The starting design was an 80-residue helical minibinder set against the molybdopterin synthase sulfur carrier subunit. All structures and binding outcomes described here came from computation, not measurement.

Target sequence: MKISILFFGMATDLVDSSSLEIELPNKITVASFKEFLVAEFPELQKMSSYAVAINESYATDDILIKENDVIAIIPPVSGG

Starting binder: SEREAVDEFLRIFEFYLRALRREVRRLGDRRERRRAAERYERLMLHPFRRARRRVHSPRSARKLRFIFRLARRTFRRVAQ

A model of the two together, with the target as the first chain:
């Protein structure tokens, strides 16, 4: 299963990349995908929270990720 | 920088989203909520065009378009 990941804000710095294309063995939930990301990029644990959007719509943890999805990692905007 | 343009555009979206949510809480009528969402969609046009002029790489352009489409869909959903 091929997917694209877009990193925004500090997530870009923590992963040292603006975007990645990866292959997953099967459909997984957003919750499981977050676990996969932390395993691959341990520095992402420095973010206390972030939003996930799939194909230009915000997604909750129970939503399934499937073939050719574009997934955005969007940290919260700090109040300055 | 192109990263700054993308980050600024994301912050503008999040600012307008918070404003729309506050407005929608005051509006009891579905037609009024829909009109509010349409106004915020239009308000995103100028910032999007401004950001687009500062962004030349395909990856940054892809991220801008992702935010713009995310904003339009989110405004419509919030106003439902």
């Amino acid at each position: 299963m091929k997917i694209s990941i877009l990193f925004f804000g500090m997530a870009t710095d923590l992963v040292d990349s603006s975007s990645l294309e990866i292959e997953l063995p099967n459909k997984i939930t957003v919750a499981s995908f977050k676990e996969f990301l932390v395993a691959e990029f341990p520095e992402l644990q420095k973010m206390s929270s972030y939003a996930v959007a799939i194909n230009e719509s915000y997604a909750t943890d129970d939503i399934l990720i499937k073939e050719n999805d574009v997934i955005a990692i969007i940290p919260p905007v700090s109040g300055g | 920088s192109e990263r700054e343009a993308v980050d600024e555009f994301l912050r503008i979206f999040e600012f307008y989203l918070r404003a729309l949510r506050r407005e929608v809480r005051r509006l009891g009528d579905r037609r009024e909520r829909r009109r509010a969402a349409e106004r915020y969609e239009r308000l995103m046009l100028h910032p999007f065009r401004r950001a687009r002029r500062r962004v030349h790489s395909p990856r940054s352009a892809r991220k801008l378009r992702f935010i713009f489409r995310l904003a339009r869909r989110t405004f419509r959903r919030v106003a439902q």

The binder met the target with helices 1 and 3. Val6, Leu10, Lys63 and Ile67 gathered around target Phe8, while Phe66 lay across a patch including target Leu6, Val70 and Ala72. Phe13, Leu70 and Thr74 touched target Tyr58. Salt bridges joined Arg3 to target Asp13, and Arg69 and Arg73 to target Glu56. This design served as the first lead. Residues belong to the binder unless marked as the target's.

## Mutant 1: Lys63→Phe

Lys63→Phe, in helix 3, sent predicted binding downward. Lysine had rested against target Leu6 and Phe8 while hydrogen-bonding to target Ser18 and the backbone of target Phe7. Phenylalanine kept the packing, but its ring could supply neither bond, which probably explained the decline.

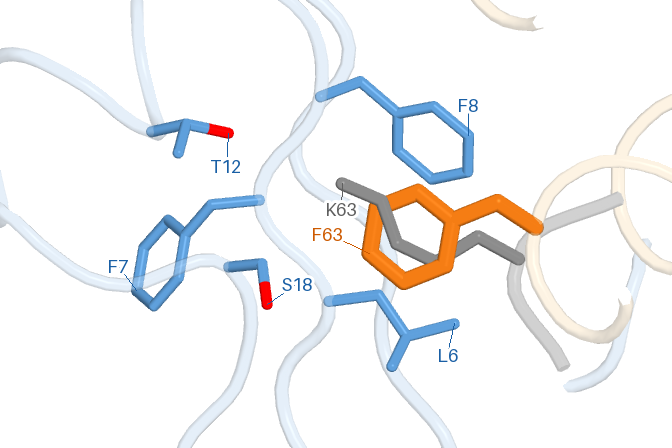
Lys63→Phe near target Leu6, Phe7, Phe8 and Ser18, with the old side chain gray, the new one orange and target residues blue. These views use one predicted model apiece and draw its polar contacts as dashes; the text goes by what most predictions agree on, which may be fewer bonds.

## Mutant 2: Arg62→Lys and Lys63→Glu

The binder bearing Arg62→Lys and Lys63→Glu was predicted to engage the target far less tightly than the current lead. Both original residues had touched target Leu6, but the mutant could not be placed reliably. Replacing a hydrogen-bond donor with an acidic acceptor at 63 was a plausible cause, though neither substitution was tested alone.

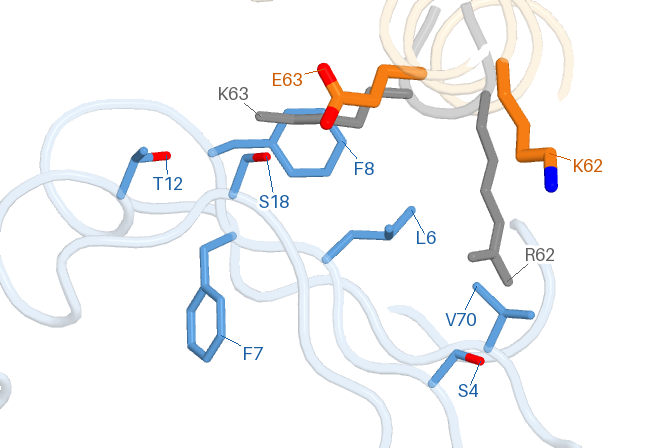
Arg62→Lys and Lys63→Glu beside target Leu6, Phe7, Phe8 and Ser18.

## Mutant 3: Arg3→Trp

When Arg3→Trp was made in helix 1, modelled binding stayed about level. Arginine's salt bridge to target Asp13 and hydrogen bond to the backbone of target Gly9 gave way to packing against target Thr12, Ser17 and Ser18. Asp7 picked up a bond to that same glycine, so gains may have offset losses. The substitution was not kept.

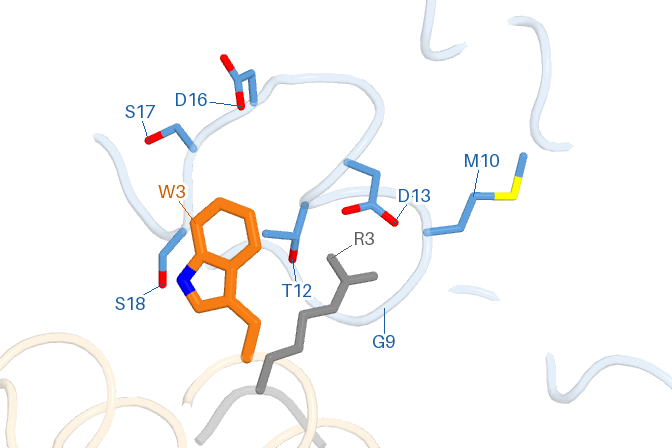
Arg3→Trp with target Gly9, Thr12, Asp13, Ser17 and Ser18.

## Mutant 4: Glu14→Leu and Ile67→Trp

Taken together, Glu14→Leu and Ile67→Trp appeared to disfavor binding strongly in the predictions. Glu14 had leaned on target Val77, and Ile67 on target Phe8. No dependable arrangement emerged afterward. Tryptophan may have overcrowded the cluster around target Phe8, but its effect could not be separated from the leucine's.

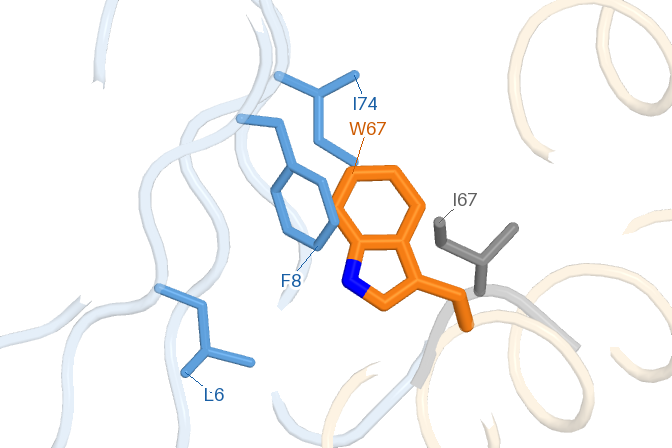
Ile67→Trp near target Leu6, Phe8 and Ile74, with the mutant overlaid on the earlier pose.

## Mutant 5: Phe66→Tyr

With Phe66→Tyr, computed binding went up. The helix 3 ring still touched target Leu6, Ala53, Asn55, Glu56, Val70 and Ala72, and now also found hydrogen-bond partners in the backbone of target Ala53, Asn55, Glu56 and Val70. Leu70 lost contact with target Ala53. The added hydroxyl probably satisfied polar backbone groups beside an otherwise greasy patch. This mutant became the current lead.

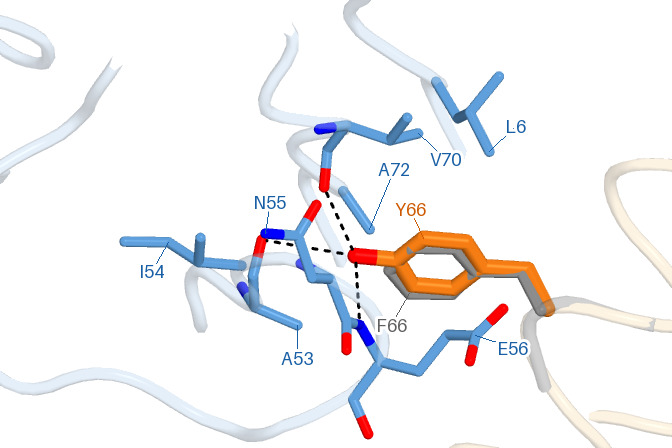
Phe66→Tyr among target Leu6, Ala53, Asn55, Glu56, Val70 and Ala72.

## Mutant 6: Leu10→Asp and Arg62→Glu

Affinity with Leu10→Asp and Arg62→Glu was estimated to be lower than the current lead's. Leu10 had covered target Phe8 and Ile74, whereas aspartate reached only target Val77. Glu62 merely grazed target Leu6, where arginine had packed. Both acids gave up nonpolar contact, so either could have contributed.

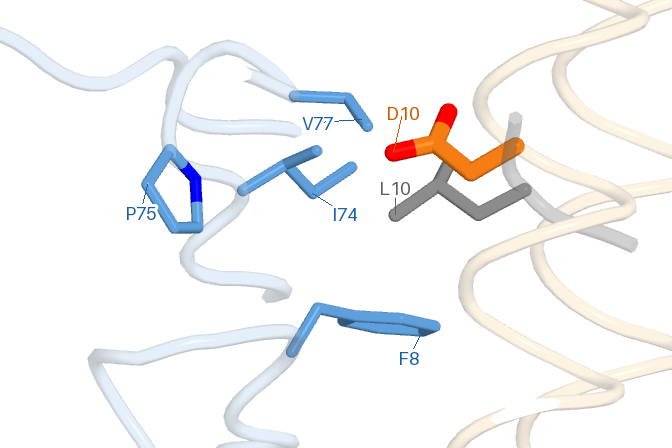
Leu10→Asp beside target Phe8, Ile74, Pro75 and Val77.

## Mutant 7: Leu43→Glu

Leu43→Glu moved predicted binding in no clear direction. Neither side chain at this helix 2 position made lasting contact with the target, which likely explained why a new charge mattered so little. The current lead was retained.

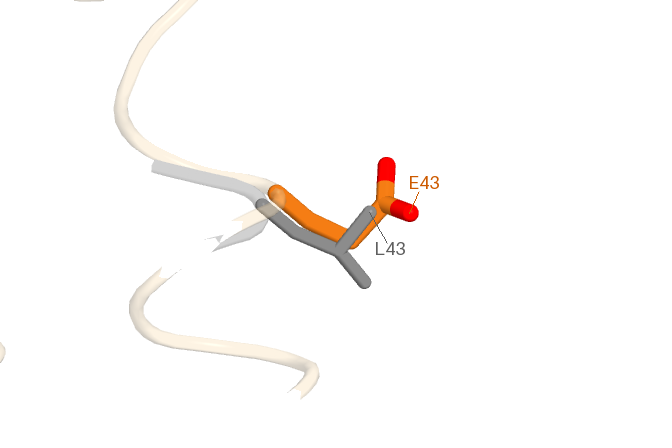
Leu43→Glu, with no target residue close enough to draw.

## Mutant 8: Arg59→Gln and Lys63→Ile

The binder carrying Arg59→Gln and Lys63→Ile was expected to hold the target much less tightly than the current lead. Glutamine dropped Arg59's hydrogen bond to target Ser19. Isoleucine touched only target Phe8, forfeiting both of lysine's hydrogen bonds. Val6 also left target Phe8, and Tyr66 stopped packing against target Ala53. The missing polar bonds probably mattered, although the blame could not be divided between the substitutions.

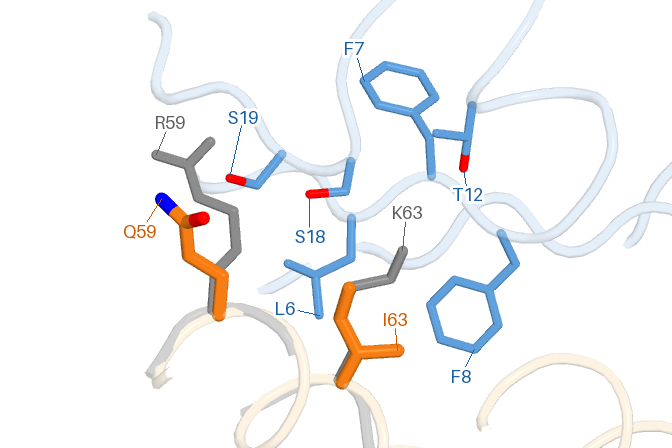
Arg59→Gln and Lys63→Ile near target Phe7, Phe8, Ser18 and Ser19.

## Mutant 9: Tyr66→Arg

When Tyr66→Arg was made, modelled binding fell steeply. Tyrosine had combined ring packing with backbone hydrogen bonds, and the arginine mutant had no trustworthy placement. Arginine can donate hydrogen bonds too, but a flexible, charged side chain presumably suited target Leu6, Val70 and Ala72 poorly.

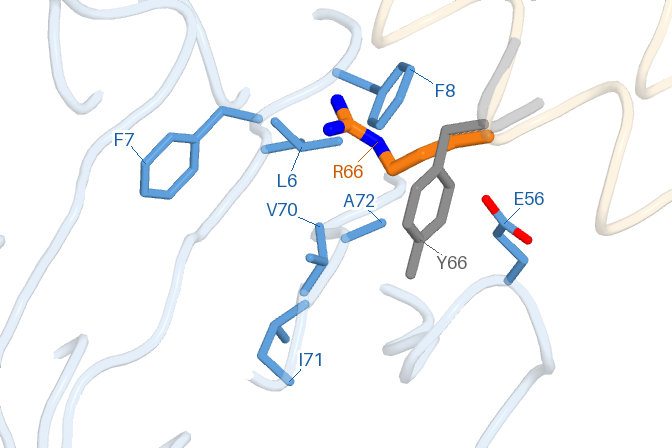
Tyr66→Arg near target Leu6, Glu56, Val70 and Ala72, with the mutant overlaid on the earlier pose.

## Mutant 10: Lys63→Phe alongside Tyr66

As the sole change to the current lead, Lys63→Phe appeared to disfavor computed binding heavily. Lysine's hydrogen bonds vanished and the binder shifted, setting the ring against target Phe8, Gly9, Ile74 and Pro75. Arg3 lost target Gly9 and Asp13, and Val6 lost target Phe8. New backbone bonds, from Asp7 to target Ser78 and Arg59 to target Gly9, evidently did not compensate.

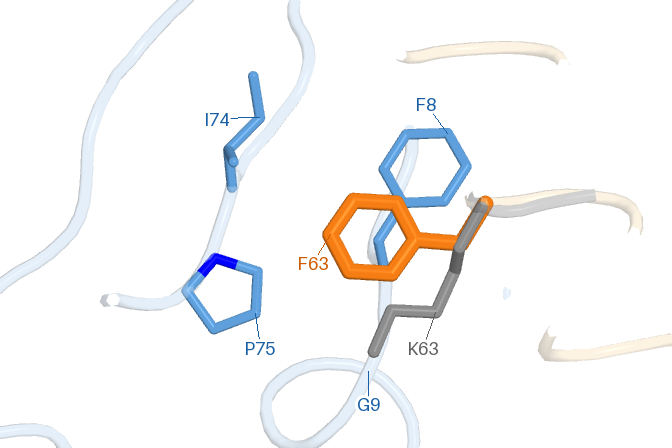
Lys63→Phe near target Phe8, Gly9, Ile74 and Pro75, with the old binder overlaid on the new pose.

## Mutant 11: Lys63→Tyr

With Lys63→Tyr, predicted binding went down sharply. The binder shifted again, leaving tyrosine against target Phe8 and Gly9 and breaking the same Arg3 and Val6 contacts. The hydroxyl restored neither of lysine's bonds, suggesting that this site needed a slender, flexible, positively charged donor.

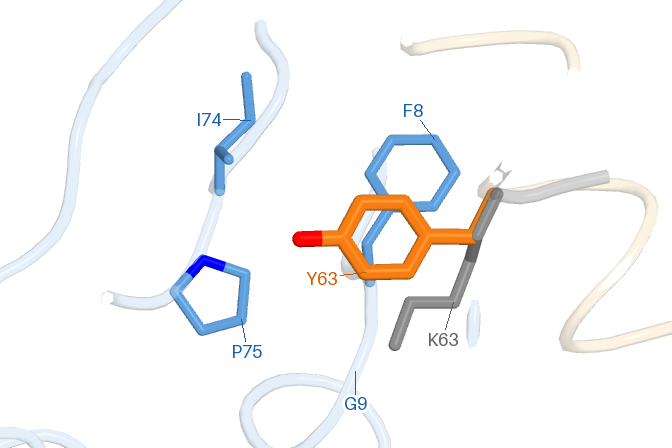
Lys63→Tyr near target Phe8, Gly9, Ile74 and Pro75, with the old binder overlaid on the new pose.

## Mutant 12: Arg11→Glu and Glu14→Gln

Affinity with Arg11→Glu and Glu14→Gln, both in helix 1, was estimated to exceed the current lead's. Position 11 had no persistent target contact in either design. Gln14 stayed against target Val77 and added a hydrogen bond to the backbone of target Pro75. An amide can donate to a backbone carbonyl, which a carboxylate cannot, offering a plausible explanation, though neither substitution was isolated.

Elsewhere, Arg3 gained contact with target Thr12, Asp7 bonded to the backbone of target Gly9, and Leu70 returned to target Ala53. Both substitutions joined Tyr66 in the current lead.

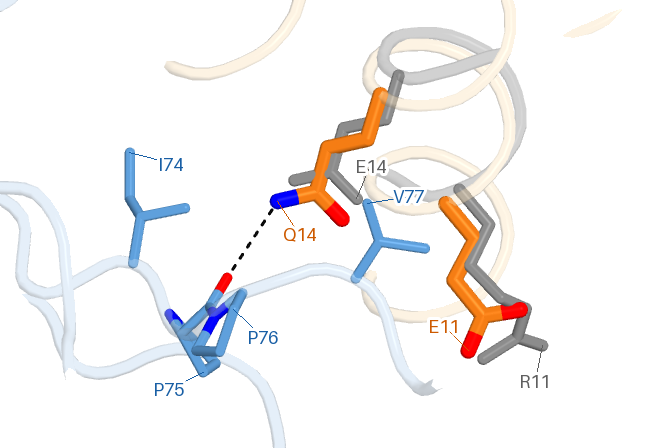
Arg11→Glu and Glu14→Gln with target Ile74, Pro75, Pro76 and Val77.

## Mutant 13: Ala19→Glu

Ala19→Glu left predicted binding essentially where it was. Although on helix 1, this position made no sustained target contact with either residue, so the acid probably had little to gain or disrupt. It was not carried forward.

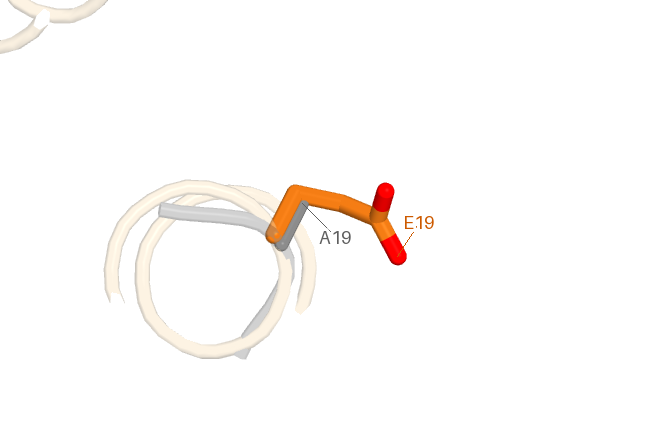
Ala19→Glu, with no target residue near enough to show.

## Mutant 14: Arg59→His and Arg62→Leu

The binder bearing Arg59→His and Arg62→Leu was modelled to engage the target about as tightly as the current lead. Arg59 had only brushed target Ser18 and Ser19, whereas histidine hydrogen-bonded to target Ser18. Leucine preserved the contact with target Leu6, hinting that packing mattered more than positive charge at 62. The pair was not adopted.

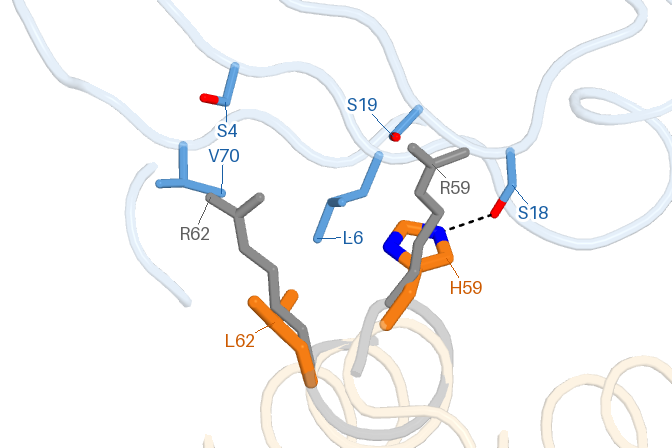
Arg59→His and Arg62→Leu beside target Leu6, Ser18 and Ser19.

## Mutant 15: Arg69→Lys and Leu70→Lys

Making Arg69→Lys and Leu70→Lys lowered computed binding greatly. Arg69 had formed a salt bridge with target Glu56, and Leu70 had nestled among target Ala53, Glu56, Ser57 and Tyr58. The mutant's position was too uncertain to reveal new contacts. Burying a charge at 70 seemed the likelier problem, since 69 stayed positive, but this remained an inference.

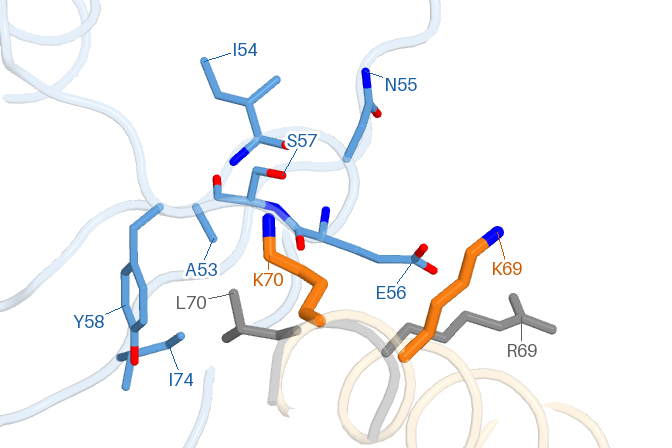
Arg69→Lys and Leu70→Lys near target Ala53, Glu56, Ser57 and Tyr58, with the mutant overlaid on the earlier pose.

## Mutant 16: Arg73→Met and Arg77→Met

As a pair, Arg73→Met and Arg77→Met appeared to disfavor modelled binding. Arg73 had pressed against target Glu56, while methionine only skimmed target Glu56 and Ser57. Position 77 lost its faint contact with target Ser57 and Tyr58, and Leu70 slipped off target Ala53. Looser packing and less positive charge near the target's glutamate may both have contributed.

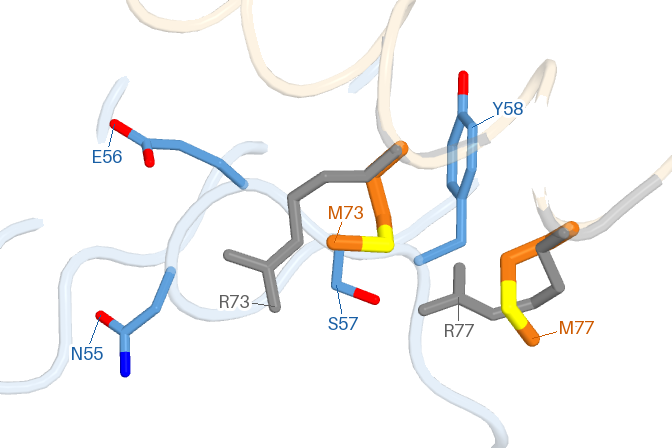
Arg73→Met and Arg77→Met with target Asn55, Glu56, Ser57 and Tyr58.

## What the target favored

The best design was mutant 12, carrying Arg11→Glu, Glu14→Gln and Phe66→Tyr. Its predicted binding was far better than the starting design's, and its interface was modelled with confidence.

Final binder: SEREAVDEFLEIFQFYLRALRREVRRLGDRRERRRAAERYERLMLHPFRRARRRVHSPRSARKLRYIFRLARRTFRRVAQ

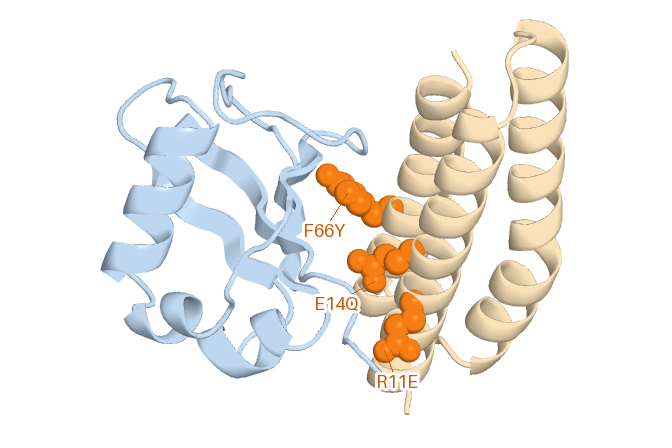
The final complex, with the target pale blue, the binder pale orange and the side chains of Arg11→Glu, Glu14→Gln and Phe66→Tyr as orange spheres.

The predictions favored nonpolar packing combined with hydrogen bonds to the target's backbone. That meant tyrosine at 66, lysine at 63 and, alongside Glu11, glutamine at 14. They also supported keeping moderately sized hydrophobic residues at 10 and 67 against target Phe8 and at 70 against target Tyr58, with arginines at 69 and 73 near target Glu56, although that evidence came from paired substitutions.

Positions 3, 19 and 43 tolerated the changes tried, as did 59 and 62 with histidine and leucine. The predictions argued against aromatic residues at 63, against arginine at 66 and, more tentatively, against other replacements of Lys63, extra bulk at 67 or charge at 10 and 70.